The binder covered a surface of a Vibrio 4Fe-4S dicluster domain-containing protein made up of two cysteine-bearing loops, the short helices beside them and the C-terminal segment. All structures and all gains or losses in binding were computed, and none was checked by experiment.

Target sequence: MSMKITEKCVGCYACYNVCPNRAIAVDPDAKPSFAIHPKRCNECVNQFDSRQCGEICPVEEAITSNDRPLNPVGSLQPVSALQGLL

Starting binder sequence: SRAILRFIRNVRNQVHYMRRKFGDRVKDPSDEMLALILEKMPKSKEEAKRVFLELRDFALKQIEKYENDPEIVKAFEVFIRTHFKLLKQILAQ

A model of the two together, with the target as the first chain:
Amino acid sequence: MSMKITEKCVGCYACYNVCPNRAIAVDPDAKPSFAIHPKRCNECVNQFDSRQCGEICPVEEAITSNDRPLNPVGSLQPVSALQGLL
Amino acid sequence: SRAILRFIRNVRNQVHYMRRKFGDRVKDPSDEMLALILEKMPKSKEEAKRVFLELRDFALKQIEKYENDPEIVKAFEVFIRTHFKLLKQILAQ
């Protein structure tokens, strides 16, 4: 069982800022700049109803669990849909 | 609230990320977004919603201005999506 951040990651810090276990390491010079620490990550079990990094990530296919994206292609709202919200 | 502080922190983090990645090409919009979050500093759900709407509208204008630079366009799209998701966390409390 492994959570990974893929090369699709753009380095927006969102997952780092929401992780309840501080499982995300940052290296600005790496590609991707963010990596999930396997011993710190428990996939938010017993803390939240869902994996918080996946909930917040704005990029499809940037975070996977066992090679399956938490946000598959087509799953995120297009920016144009956000113009009329609120 | 911790959700509002996360929203503010992420605005600053993402703007600094854009500046690090794109340099002088995004200097003016990055300076404007940092000034906006510093001036507004939302403290309530209602203030956070208003700040998000201002940032979203600003970012949408940047997407138009940078239409020939897909990496910068993507950075502003990411900014809007990220902060909409963070706003939803604020509003759910």

Binder helix 1 lay along target residues Val10 to Val18, helix 3 met Leu82 to Leu86, and helix 4 spanned Glu55 to Pro58 and the C-terminal segment. Each mutant was compared with the parent sequence, the best design at that point.

With isoleucine 8 to valine in helix 1, the binder was predicted to grip the target about the same. Neither side chain made a lasting target contact, so the lost methyl group probably mattered little. Ile8 was retained.

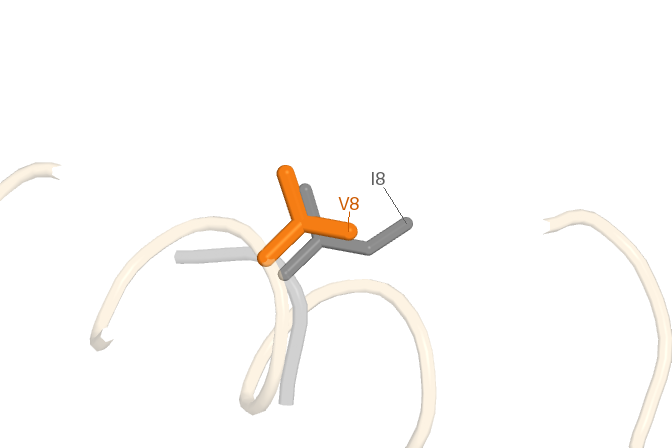
Isoleucine 8 to valine, with the old side chain gray and the new one orange; target residues, blue in close-ups, are too distant to appear here. Each close-up shows one of several predicted models, with close polar atoms joined by dashes; some don't hold up in repeat predictions, and the text doesn't count them.

The binder with arginine 12 to methionine and asparagine 13 to glutamate, in helix 1, was expected to bind about as avidly as the parent sequence. Neither residue at position 12 engaged the target. Glu13 kept the packing against target Tyr13 and added a hydrogen bond to target Asn17, without evident benefit. Neither mutation was kept.

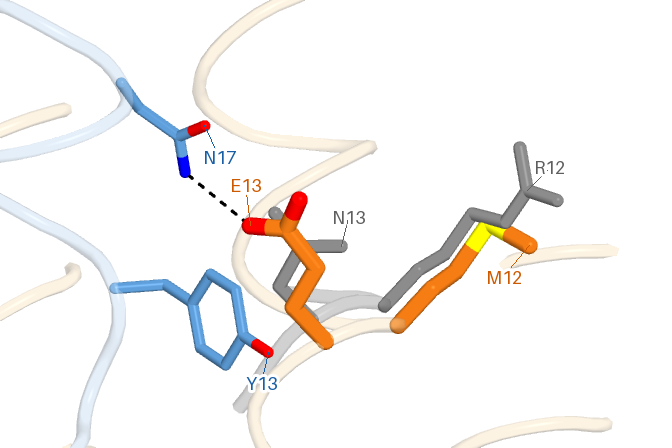
Arginine 12 to methionine and asparagine 13 to glutamate, with target Tyr13 and Asn17.

The modelled grip of the isoleucine 80 to valine mutant neither tightened nor loosened. Both side chains reached from helix 4 to target Val79 and Leu82, suggesting that a smaller nonpolar group sufficed. Ile80 stayed.

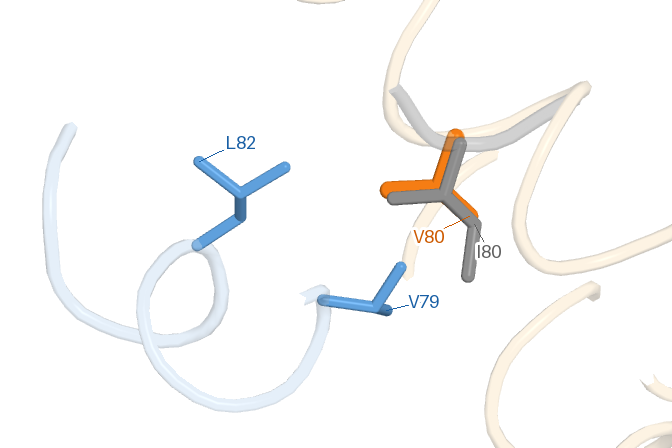
Isoleucine 80 to valine, with target Val79 and Leu82.

With lysine 49 to arginine in helix 3, predicted binding was about the same. Lysine had rested against target Leu86, whereas arginine only grazed it, and binder Ile80 lost contact with target Leu82. These losses appeared tolerable, but the mutation was not adopted.

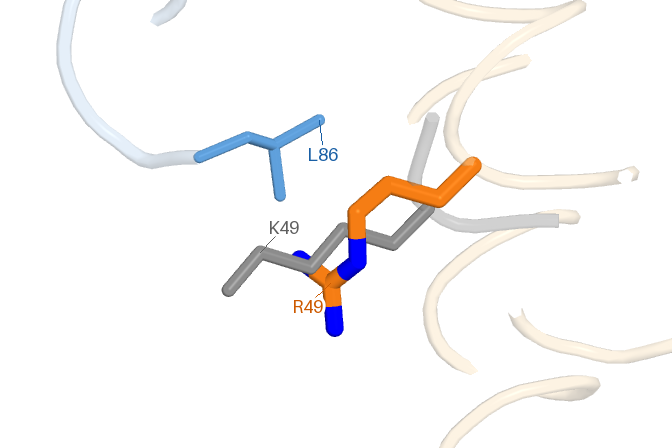
Lysine 49 to arginine, with target Leu86.

The binder with alanine 59 to glycine and leucine 86 to tyrosine was expected to bind more avidly, and became the parent sequence. Position 59, in helix 3, had no persistent target contact in either form. In helix 4, Tyr86 kept leucine's contact with target Ile56 and also reached Val18, although helix 1 lost some contacts. The larger ring plausibly bridged these nonpolar residues, but the two mutations were not separated.

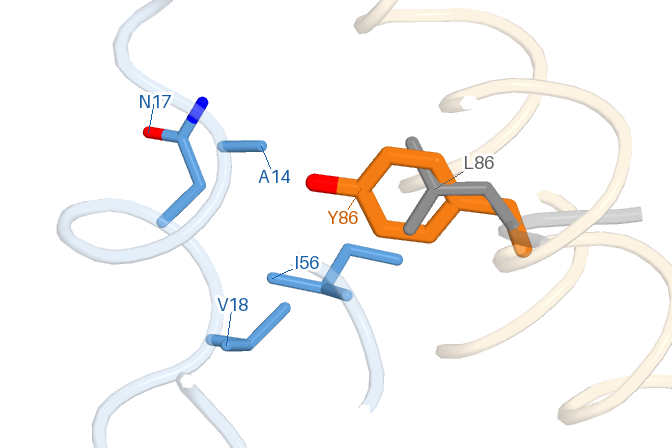
Leucine 86 to tyrosine, with target Ala14, Asn17, Val18 and Ile56.

The computed grip of the threonine 82 to leucine mutant loosened, and it was discarded. This helix 4 residue still touched target Pro58 and now reached Cys12, but binder contacts with target Gly11, Ser80 and Leu82 disappeared. Leucine may have been too bulky beside the cysteine loops.

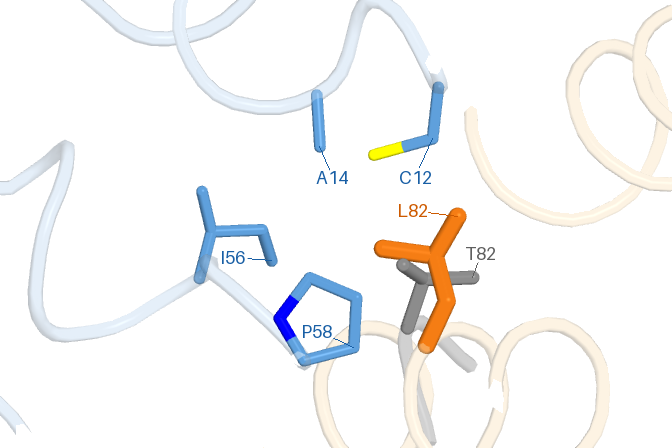
Threonine 82 to leucine, with target Cys12, Ala14, Ile56 and Pro58.

With phenylalanine 84 to serine in helix 4, the binder was predicted to grip the target worse. The ring had lain against target Leu82 and Leu85, whereas serine reached only Leu82. A small polar group probably left this hydrophobic patch poorly covered. Phe84 was retained.

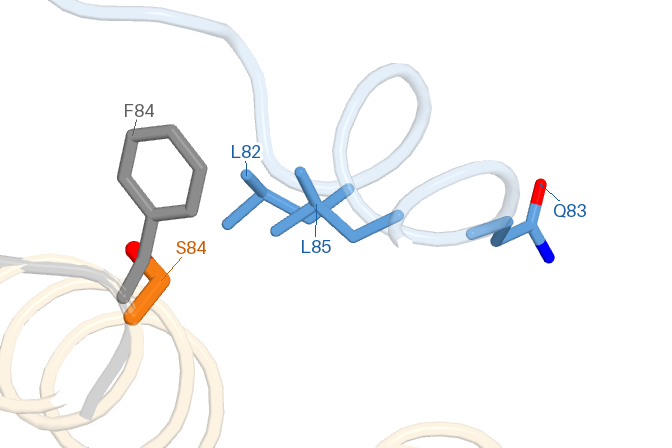
Phenylalanine 84 to serine, with target Leu82, Gln83 and Leu85.

The binder with lysine 74 to arginine and valine 78 to threonine, in helix 4, was expected to bind far less avidly. Arg74 lost lysine's contact with target Val10, while Thr78 kept target Pro58 but exchanged Cys12 for Val10. A hydroxyl may have suited this nonpolar site poorly, though either mutation could have been responsible. Both were dropped.

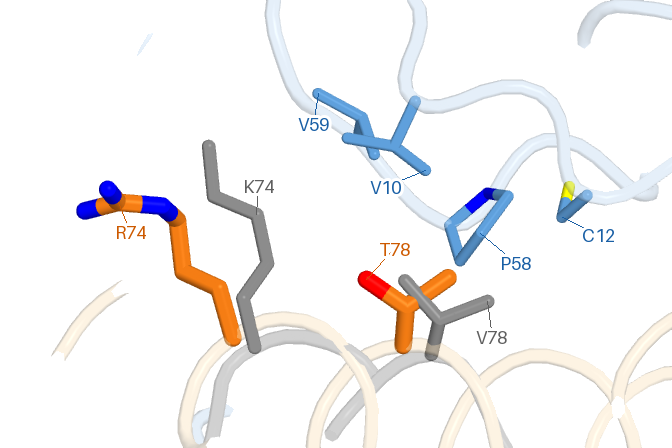
Lysine 74 to arginine and valine 78 to threonine, with target Val10, Cys12, Pro58 and Val59.

The modelled grip of the mutant combining phenylalanine 84 to isoleucine and tyrosine 86 to leucine loosened sharply. Ile84 touched target Leu85 and Leu86 but not Leu82, and binder Leu86 kept target Ile56 but lost Val18. Removing two aromatic rings from helix 4 probably impaired packing, with the share of each unknown. Both rings were retained.

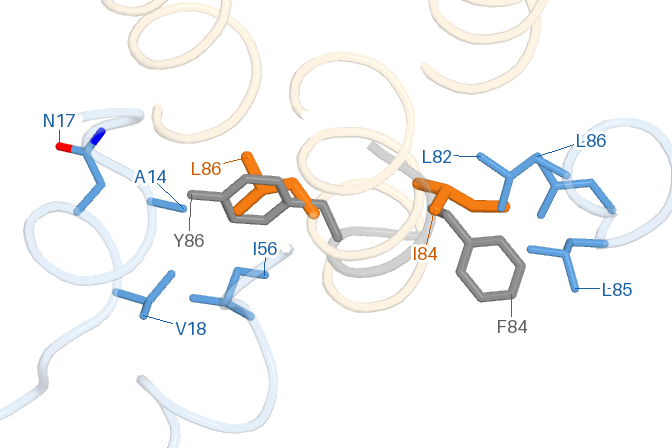
Phenylalanine 84 to isoleucine and tyrosine 86 to leucine, with target Val18, Ile56, Leu82, Leu85 and Leu86.

With leucine 60 to threonine in helix 3, the binder was predicted to hold the target less well. Packing against target Ser80 gave way to a hydrogen bond with target Gln83, which apparently did not compensate for the smaller nonpolar surface. Leu60 stayed.

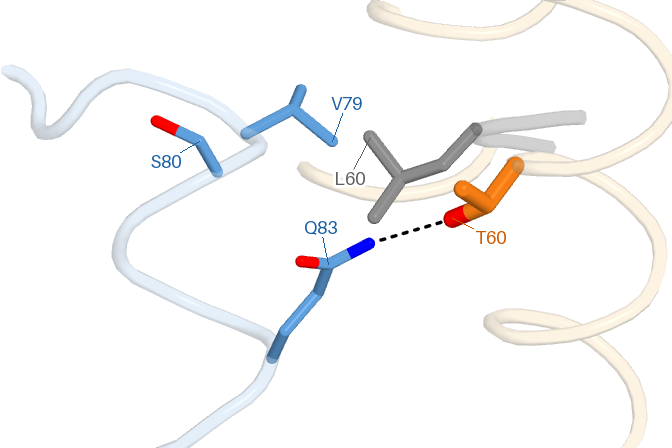
Leucine 60 to threonine, with target Val79, Ser80 and Gln83.

The binder with arginine 56 to serine in helix 3 was expected to bind more avidly, and became the parent sequence. Arginine had hydrogen-bonded to the backbone of target Leu82. Serine bonded instead to target Gln83, as did the neighbouring binder Asp57. The shorter side chain may have let Gln83 settle against this polar pair.

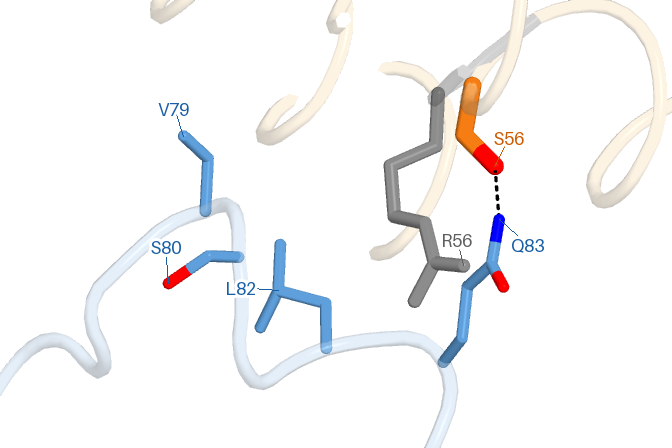
Arginine 56 to serine, with target Val79, Ser80, Leu82 and Gln83.

The computed grip of the arginine 6 to tyrosine mutant loosened, so Arg6 was kept. A backbone hydrogen bond had linked this helix 1 residue to target Asn17, whereas tyrosine made no stable target contact. The rigid ring perhaps fitted this edge less well than flexible arginine.

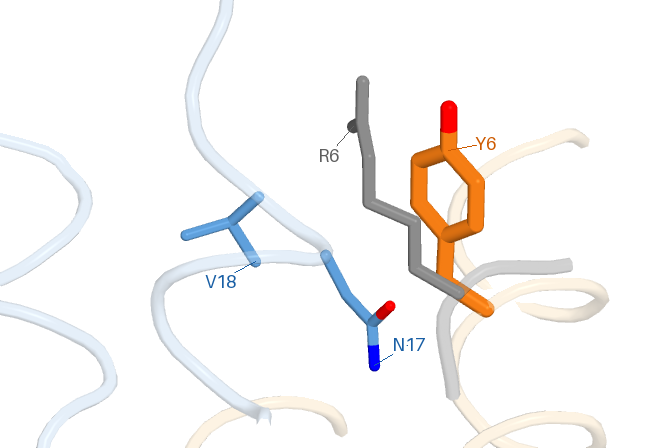
Arginine 6 to tyrosine, with target Asn17 and Val18.

With isoleucine 80 to glutamine, the binder was predicted to grip worse, and the mutation was rejected. Glutamine still touched target Val79, but binder Tyr17 lost packing against target Val10 and Cys12. Since valine had been tolerated, position 80 seemed to favor nonpolar character over a particular size.

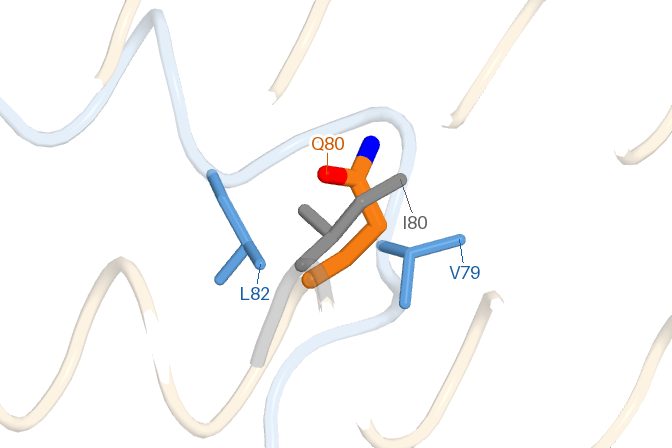
Isoleucine 80 to glutamine, with target Val79 and Leu82.

The binder with asparagine 10 to isoleucine in helix 1 and leucine 53 to serine in helix 3 was expected to bind far less avidly. Asn10 had brushed target Ala14 and Asn17, while Ile10 packed against Asn17. Ser53 replaced packing against target Gln83 with a backbone hydrogen bond. Helix 1 also lost contacts with target Gly11 and Cys12, suggesting displacement, but neither mutation was isolated. Both were discarded.

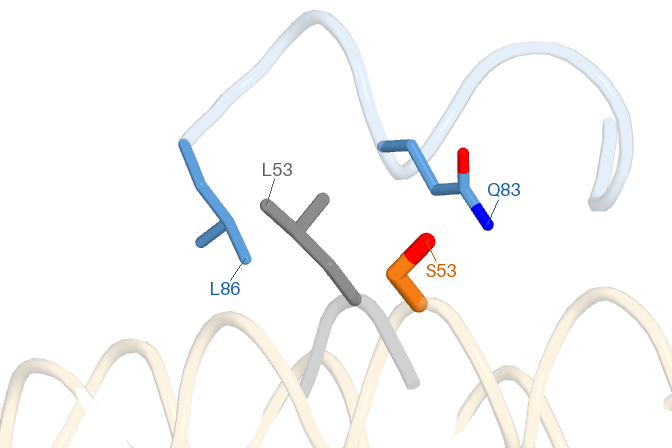
Leucine 53 to serine, with target Gln83 and Leu86.

The predicted grip of the asparagine 10 to tyrosine mutant loosened greatly. The complex could not be modelled reliably, so no contacts explained the result. A large ring may not have fitted where asparagine skimmed target Ala14 and Asn17. Asn10 stayed.

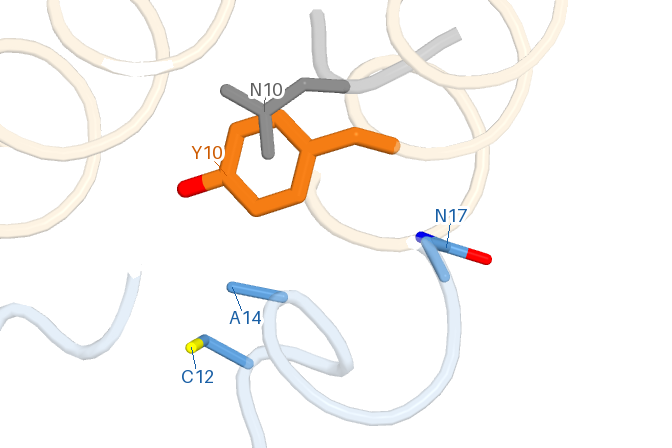
Asparagine 10 to tyrosine, with target Cys12, Ala14 and Asn17.

With tyrosine 86 to glutamine, the binder was predicted to grip the target worse. In the parent sequence, tyrosine packed against target Asn17, Val18 and Ile56 and hydrogen-bonded to Asn17 and the Ala14 backbone. Glutamine kept only the Ile56 contact, supporting a role for the hydroxyl-bearing ring, which was retained.

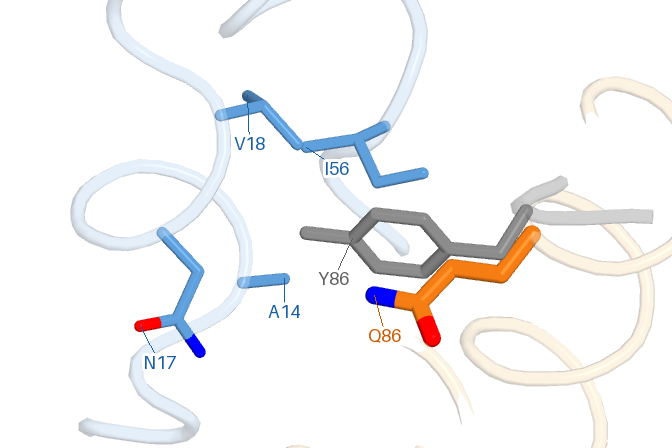
Tyrosine 86 to glutamine, with target Ala14, Asn17, Val18 and Ile56.

The binder with phenylalanine 52 to leucine in helix 3 was expected to bind far less avidly. Phenylalanine had contacted target Gln83 and Leu86, whereas leucine held neither, probably because it lacked the ring's reach. Phe52 was kept.

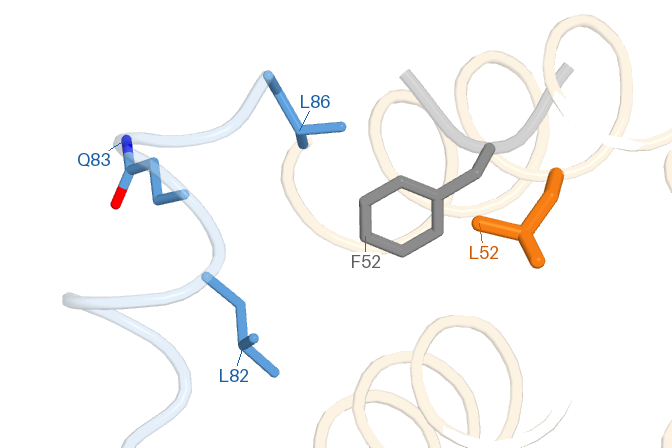
Phenylalanine 52 to leucine, with target Leu82, Gln83 and Leu86.

The modelled grip of the asparagine 13 to glutamine mutant tightened, and the mutation was adopted. The longer side chain stayed against target Tyr13 and gained a hydrogen bond to target Asn17. Glutamate had made the same contacts without a gain, so a neutral amide may have been preferable, although that mutant also carried Met12 and had a different parent sequence.

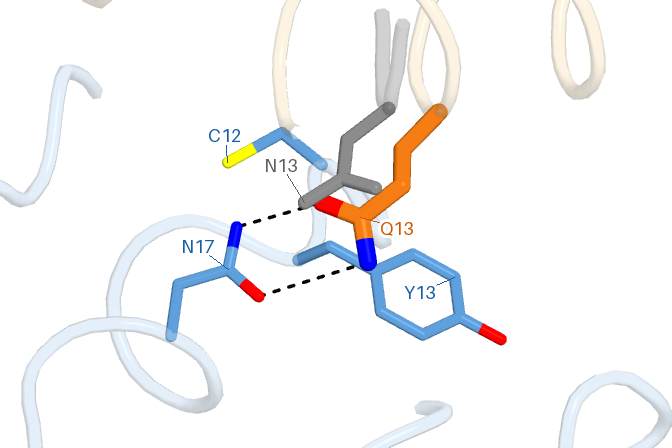
Asparagine 13 to glutamine, with target Cys12, Tyr13 and Asn17.

This mutant was the best design overall. It carried Gln13, Ser56, Gly59 and Tyr86, had a confidently modelled interface and was predicted to bind far better than the starting binder.

Final binder sequence: SRAILRFIRNVRQQVHYMRRKFGDRVKDPSDEMLALILEKMPKSKEEAKRVFLELSDFGLKQIEKYENDPEIVKAFEVFIRTHFKYLKQILAQ

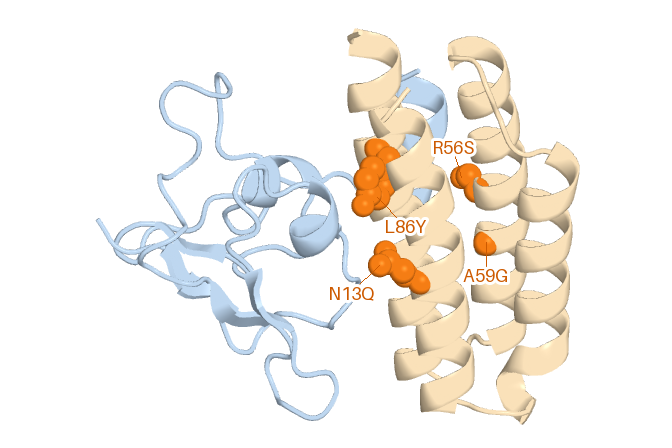
The final complex, with the target pale blue, the binder pale orange and side chains that differ from the start as orange spheres.

For this target, the predictions favored aromatic side chains at three binder positions: Phe52 and Phe84 against the target's C-terminal leucines, and Tyr86 between target Ala14, Asn17 and Ile56. They also favored nonpolar residues at binder positions 60 and 80, and possibly 78, with serine at 56 and glutamine at 13 to hydrogen-bond to target Gln83 and Asn17, respectively. Binder Tyr17, Arg81 and Lys85 bonded to the target backbone in both the starting and final designs, but were never varied. The predictions disfavored added bulk at binder positions 10 and 82, tyrosine at 6 and removal of the three rings, and a new hydrogen bond did not reliably make up for lost packing.